# A minibinder for a Streptomyces alpha-L-rhamnosidase C-terminal domain

The binder covers a surface of strands and connecting loops on an alpha-L-rhamnosidase C-terminal domain-containing protein from Streptomyces. All structures and binding effects described here are computed rather than measured.

Target: MNQTAESVGYRQLEIAPAVVGDLSHASGSYRTPQGVVSSAWNKDDRGRLTLKVGVPVGSTALVRVPADPQDHVTAHGSSRPTSEGRTADTANYRVGAGRYTFTVG

Starting binder, 69 residues: SNDPRRLEILRRVGEHVVRMVAERKGDRVVARVTKPGPHPLDIFAEARGMTVRELLEALIPMTRNFLGL

Computed backbone of the complex, before any changes:
């Protein structure tokens, strides 16, 4: 098998945090050939979600933000995230390298 | 039933083997998922209302996502 596609695959990342109902927060990092990809999320006492992601130089990411259709989502960071629509349970954004914060409420 | 206070396992996820540890700390459970090497993985999570086994299983999708699976 040609492994070039797998190394190129880390250039286009998908960040889809698993927000399971009883989890209060989770964070993680993984060193890719392009650098460290990271995500961290926390729910406050009212159930408002904050998600922070880090995308290494050389990569772009599709961020699938957990959100119900009626939730208000804000997105900002090193550059302007581009909305790529919603599913029934996510709001999707494409981001370039940098650090980003999403809030859902 | 079988509800240990601490569980440590090695789990195959795709082509990787990760170390998963979860431990009950009072009314909460904490977990860490790690993989060493030149491409280290490090995941931390905390929950209430879950067993250690439930928390480890809940971290499999996040682990797969970081590993590009």
């Amino acid at each position: 098998m040609n492994q070039t596609a797998e190394s190129v695959g880390y250039r286009q990342l998908e960040i889809a945090p698993a927000v399971v109902g009883d989890l209060s927060h989770a964070s993680g990092s993984y060193r890719t050939p392009q650098g460290v990809v990271s995500s961290a999320w926390n729910k406050d006492d009212r159930g408002r979600l904050t998600l922070k992601v880090g995308v290494p130089v050389g990569s772009t990411a599709l961020v699938r933000v957990p959100a119900d259709p009626q939730d208000h989502v804000t997105a900002h960071g090193s550059s302007r995230p581009t909305s790529e629509g919603r599913t029934a349970d996510t709001a999707n954004y494409r981001v370039g390298a940098g650090r980003y914060t999403f809030t859902v409420g | 039933s079988n509800d240990p206070r601490r569980l440590e396992i090695l789990r195959r996820v795709g082509e990787h083997v990760v170390r998963m540890v979860a431990e009950r700390k009072g009314d909460r459970v904490v977990a860490r998922v790690t993989k060493p090497g030149p491409h280290p993985l490090d995941i931390f999570a905390e929950a209430r209302g879950m067993t250690v086994r439930e928390l480890l299983e809940a971290l499999i999708p996040m682990t797969r996502n970081f590993l590009g699976l």

One binder strand pairs with the target from S24 to R31, and a helix lies alongside. Edits always refer to binder residues. Each mutant is compared with the parent, the best design so far.

## The paired strand and adjacent helix

In I43H+E46W, I43 starts against target G28, while E46 pairs with the backbone of target S24 and H25 and also contacts H25 through its side chain. The mutant should bind far less tightly than the parent. No reliable complex emerges, so the cause is uncertain.

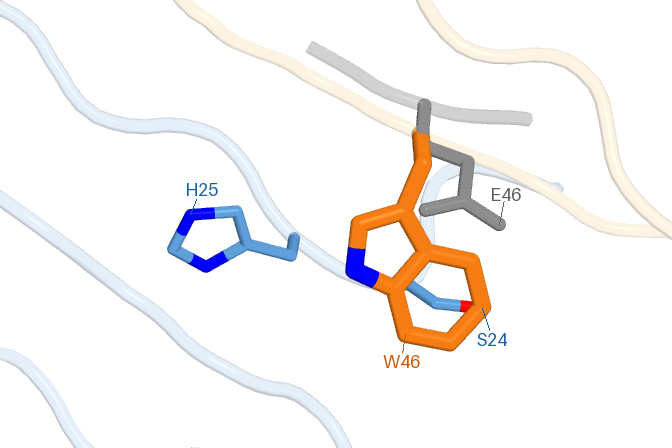
E46W near target S24 and H25, with old side chains gray, new ones orange and target residues blue in the close-ups. Only one of the repeated predictions is pictured each time, with dashes for its possible hydrogen bonds; the text counts only contacts that most of the models share.

I43L+M62S changes I43 again, along with helix residue M62, which rests on target A26 and S27. Set against the parent, its predicted binding is much inferior. L43 still meets target G28, but S62 only grazes A18. Serine is probably too short to reach the target strand.

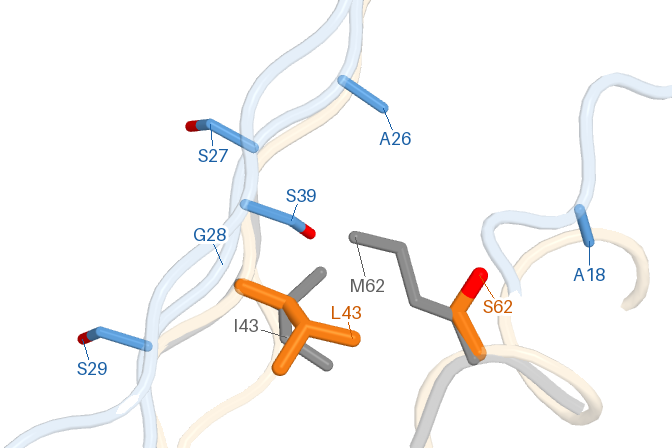
M62S and I43L with target A18 and A26 to S29.

A45E+A58R replaces alanines that lie against target A26 and close to V20, respectively. With these edits, binding is presumably greatly reduced. The complex cannot be modelled with confidence; long, charged side chains may fit these hydrophobic surroundings poorly.

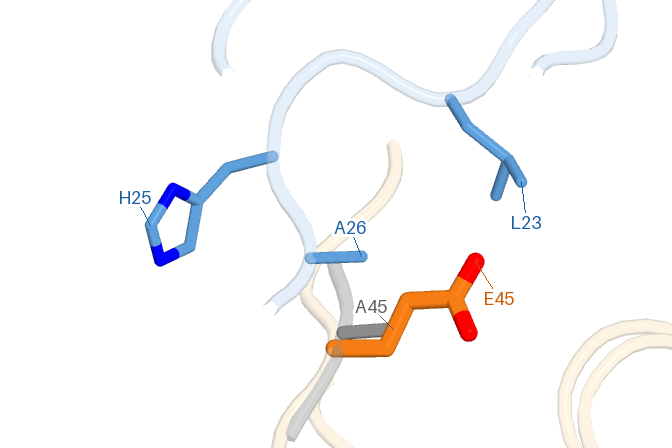
A45E with target L23, H25 and A26.

F44E+L55M alters F44, which leans on target H25 and pairs with the S27 backbone, and L55, which touches target L23. This mutant should bind more tightly, and it becomes the parent. E44 gives up the H25 contact but keeps the pairing, M55 still meets L23, and binder G68 gains a backbone hydrogen bond to target M1. The aromatic ring appears dispensable, though neither edit can be credited alone.

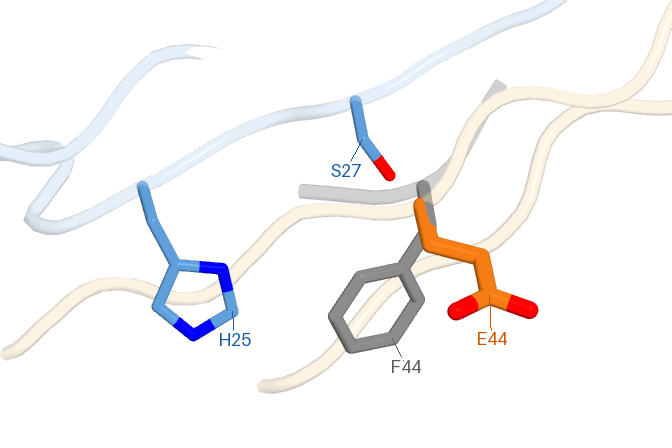
F44E with target H25 and S27.

## The flanking loops and helix contacts

In H39G+M50I, H39 begins against target Y30 and P33, hydrogen bonded to the R31 backbone, and M50 touches target D22. Predicted binding falls far below the parent's. I50 retains its contact, whereas G39 merely brushes target Y30 and R31, and the helix loses contacts too. Removing the imidazole plausibly loosens this end of the interface.

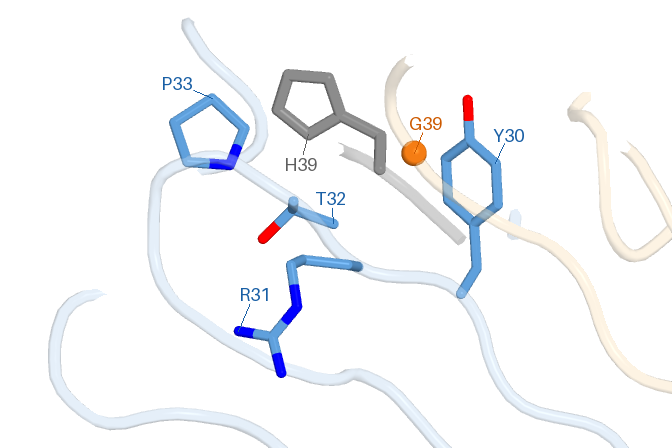
H39G with target Y30 to P33.

I43Y+F66N changes I43, now only skimming target S27 and G28, and F66, which covers target M1 and G28 to Y30. Binding is presumably much weakened. No dependable arrangement is obtained, but asparagine would be a small, polar substitute for a ring lying over glycine.

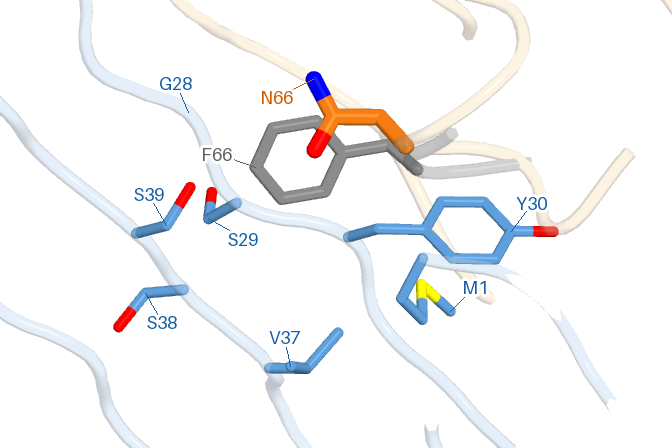
F66N, laid onto the parent's pose, with target M1, G28 to Y30 and V37 to S39.

E46K+M55F reverses the charge of E46, paired with target S24 and H25, and puts a ring at M55, beside target L23. The mutant should bind far more weakly. Its placement is uncertain, so the effects of charge and bulk cannot be separated.

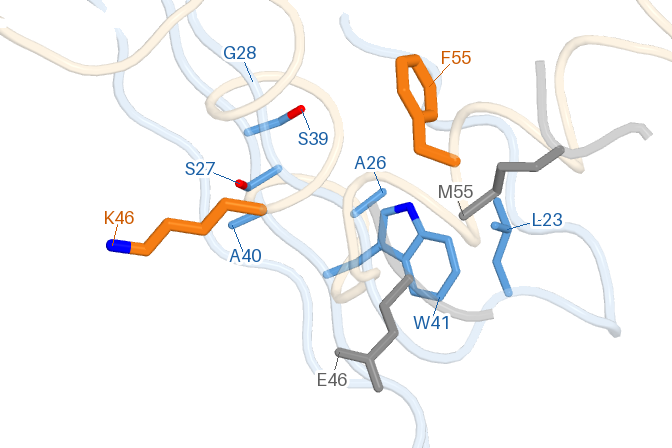
E46K and M55F, laid onto the parent's pose, with target L23, A26 to G28 and S39 to W41.

## The strand opposite target A26 to S29

H16R+A45S edits H16, at the fringe of target Y30, and A45, against target A26. Compared with the parent, its computed binding is much poorer. R16 stays peripheral, while S45 keeps the contact and adds a hydrogen bond to the target H25 backbone. The contacts do not explain the loss, although burying a hydroxyl can cost more than its bond repays.

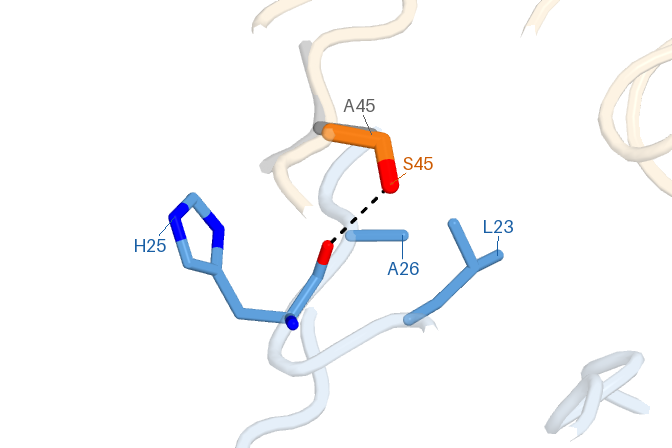
A45S with target L23, H25 and A26.

D42H+V52T changes D42, backbone-paired with target S29, and V52, which has no stable contact with the target. Binding is presumably enhanced, and both edits are carried forward. H42 pairs as before and T52 remains uninvolved, leaving the gain unexplained by contacts.

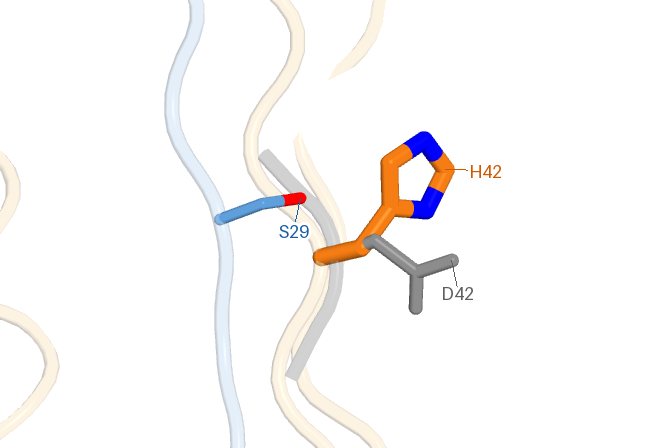
D42H with target S29.

## The helix end and the loops

In P40L+N65W, P40 starts against target R31, paired with its backbone. N65 hydrogen bonds to the backbone of target M1, N2, E14 and A16. The mutant should bind far less tightly. L40 loses its pairing, and W65 touches target M1 and Y30 but abandons N2, E14 and A16. Proline's rigidity and asparagine's compact amide may both be missed.

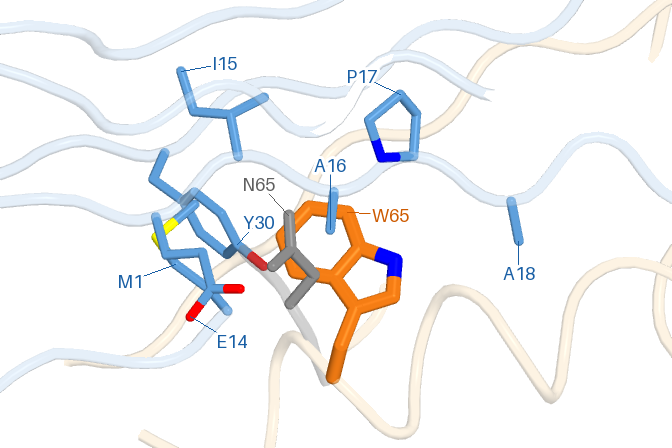
N65W with target M1, E14 to A18 and Y30.

H39I+R48Y replaces the histidine at target Y30, R31 and P33, and an arginine that grazes target D22. Predicted binding is greatly inferior to the parent's, and no trustworthy complex results. Like glycine, isoleucine cannot supply the side-chain hydrogen bond of H39, which may contribute.

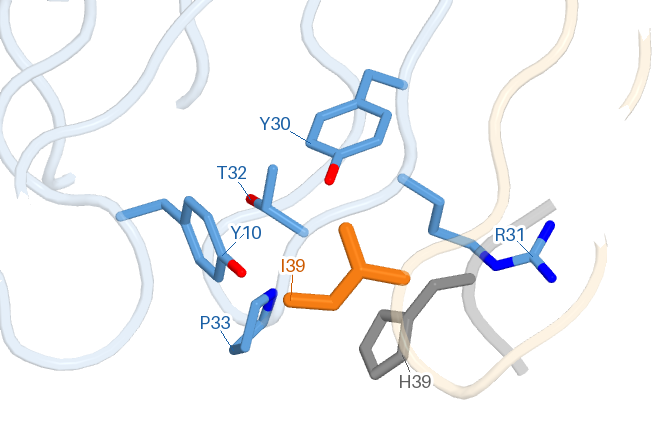
H39I with target Y10 and Y30 to P33.

A58V+F66T enlarges A58, near target V20, and shortens F66, which spans target M1 and G28 to Y30. Binding is presumably reduced. V58 now reaches V20, but T66 engages only M1, and binder M62 and N65 lose contacts. Uncovering the target strand probably outweighs the added packing.

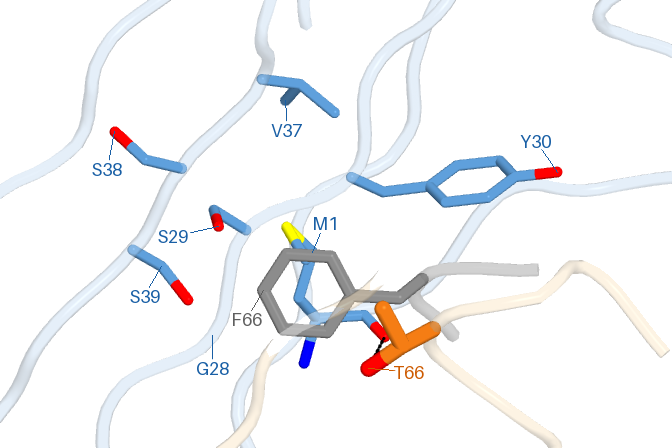
F66T with target M1, G28 to Y30 and V37 to S39.

## The strand and helix near target L23 and Y30

A45P+A47G replaces alanines that touch target A26 and L23, respectively. The mutant should bind much less tightly, and its position on the target is unresolved. Proline, which lacks a backbone NH and distorts strands, is a plausible cause.

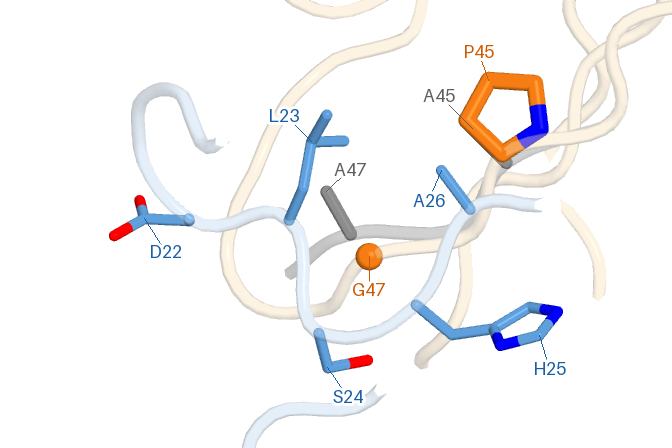
A45P and A47G with target D22 to A26.

A47K+M55V changes two residues that both rest on target L23. Against the parent, modelled binding is far inferior. K47 touches L23 and bonds to the target D22 backbone, but V55 hardly reaches L23, and binder E46 loses its pairing with target S24. Valine may be too short, or lysine may displace the strand.

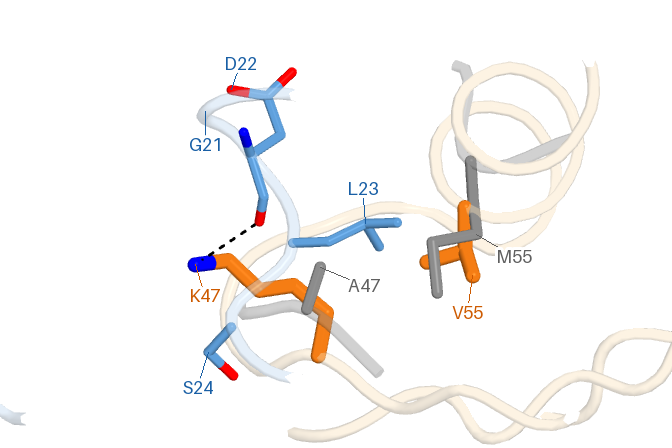
A47K and M55V with target G21 to S24.

E44I+F66M alters E44, paired with target S27, and the ring covering target M1 and G28 to Y30. Binding is presumably sharply reduced. I44 keeps the pairing, while M66, like threonine before it, misses Y30, and binder N65 loses contacts at the target's N terminus. Hydrophobicity alone may not replace the ring, though E44I could also contribute.

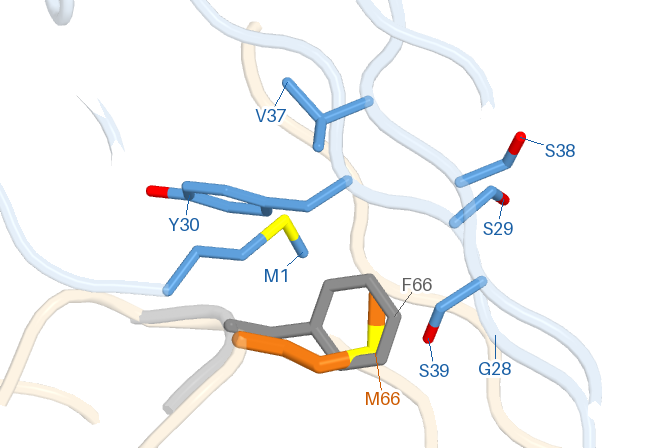
F66M with target M1, G28 to Y30 and V37 to S39.

A47G+G68D edits A47, against target L23, and G68, backbone-bonded to target M1. The mutant should bind more tightly, and it becomes the parent. G47 touches the target only lightly, and D68, N65 and F66 release target M1. Meanwhile, binder R48 pairs with target D22, A58 meets V20 and N65 meets I15. Glycine may let the strand settle closer, but the edits' shares are unknown.

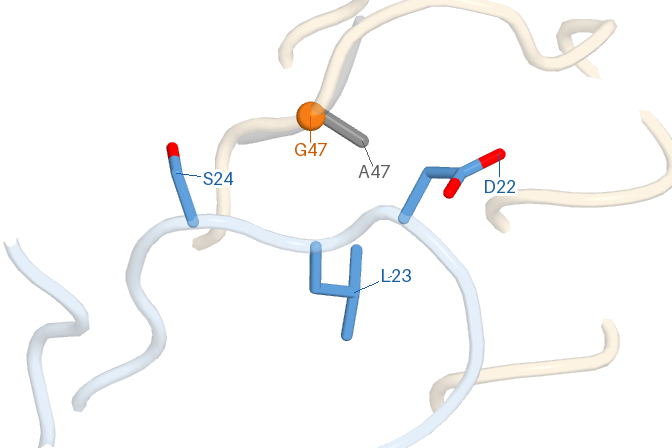
A47G with target D22 to S24.

A45L+E46K changes the alanine on target A26 and the glutamate paired with target S24 and H25. Its predicted binding is far below the parent's. L45 adds contact with target L23, but K46 loses S24, binder R48 unpairs from target D22, and A58 and M62 lose contacts. Leucine may wedge the chains apart, although E46K also features in an earlier large loss.

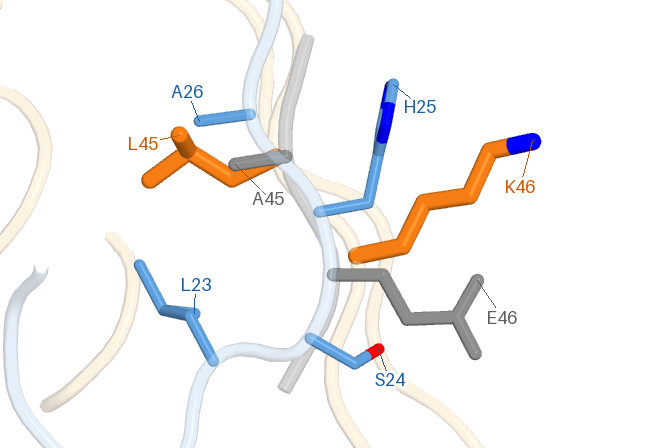
E46K and A45L with target L23 to A26.

## What the target favors

The best design carries D42H+F44E+A47G+V52T+L55M+G68D and is predicted to bind far better than the start, with a confidently modelled interface.

Final binder: SNDPRRLEILRRVGEHVVRMVAERKGDRVVARVTKPGPHPLHIEAEGRGMTTREMLEALIPMTRNFLDL

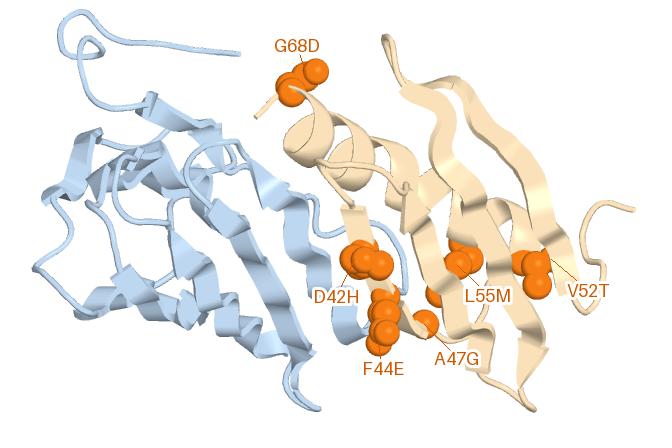
The final complex, with the target pale blue, the binder pale orange and changed side chains as orange spheres.

The predictions favor continuous backbone pairing, with binder positions 40, 42, 44, 46 and 48 following the target from R31 to D22. Polar side chains suit 42, 44 and 46, and small ones suit 45 (alanine) and 47 (glycine). Histidine at 39 and proline at 40 appear to secure the end at target R31.

In the binder's helix, the models favor methionine at 55 against target L23, methionine at 62 over A26 and S27, asparagine at 65 for the E14 and A16 backbone, and phenylalanine at 66 across G28 to Y30.

Because the edits come in pairs, individual preferences remain inferences. The predictions argue against replacing A45 or I43, putting lysine or tryptophan at 46, shortening 55 or 62, and removing the rings at 39 or 66. A new local contact is unlikely to help if it costs strand pairing or helix packing elsewhere.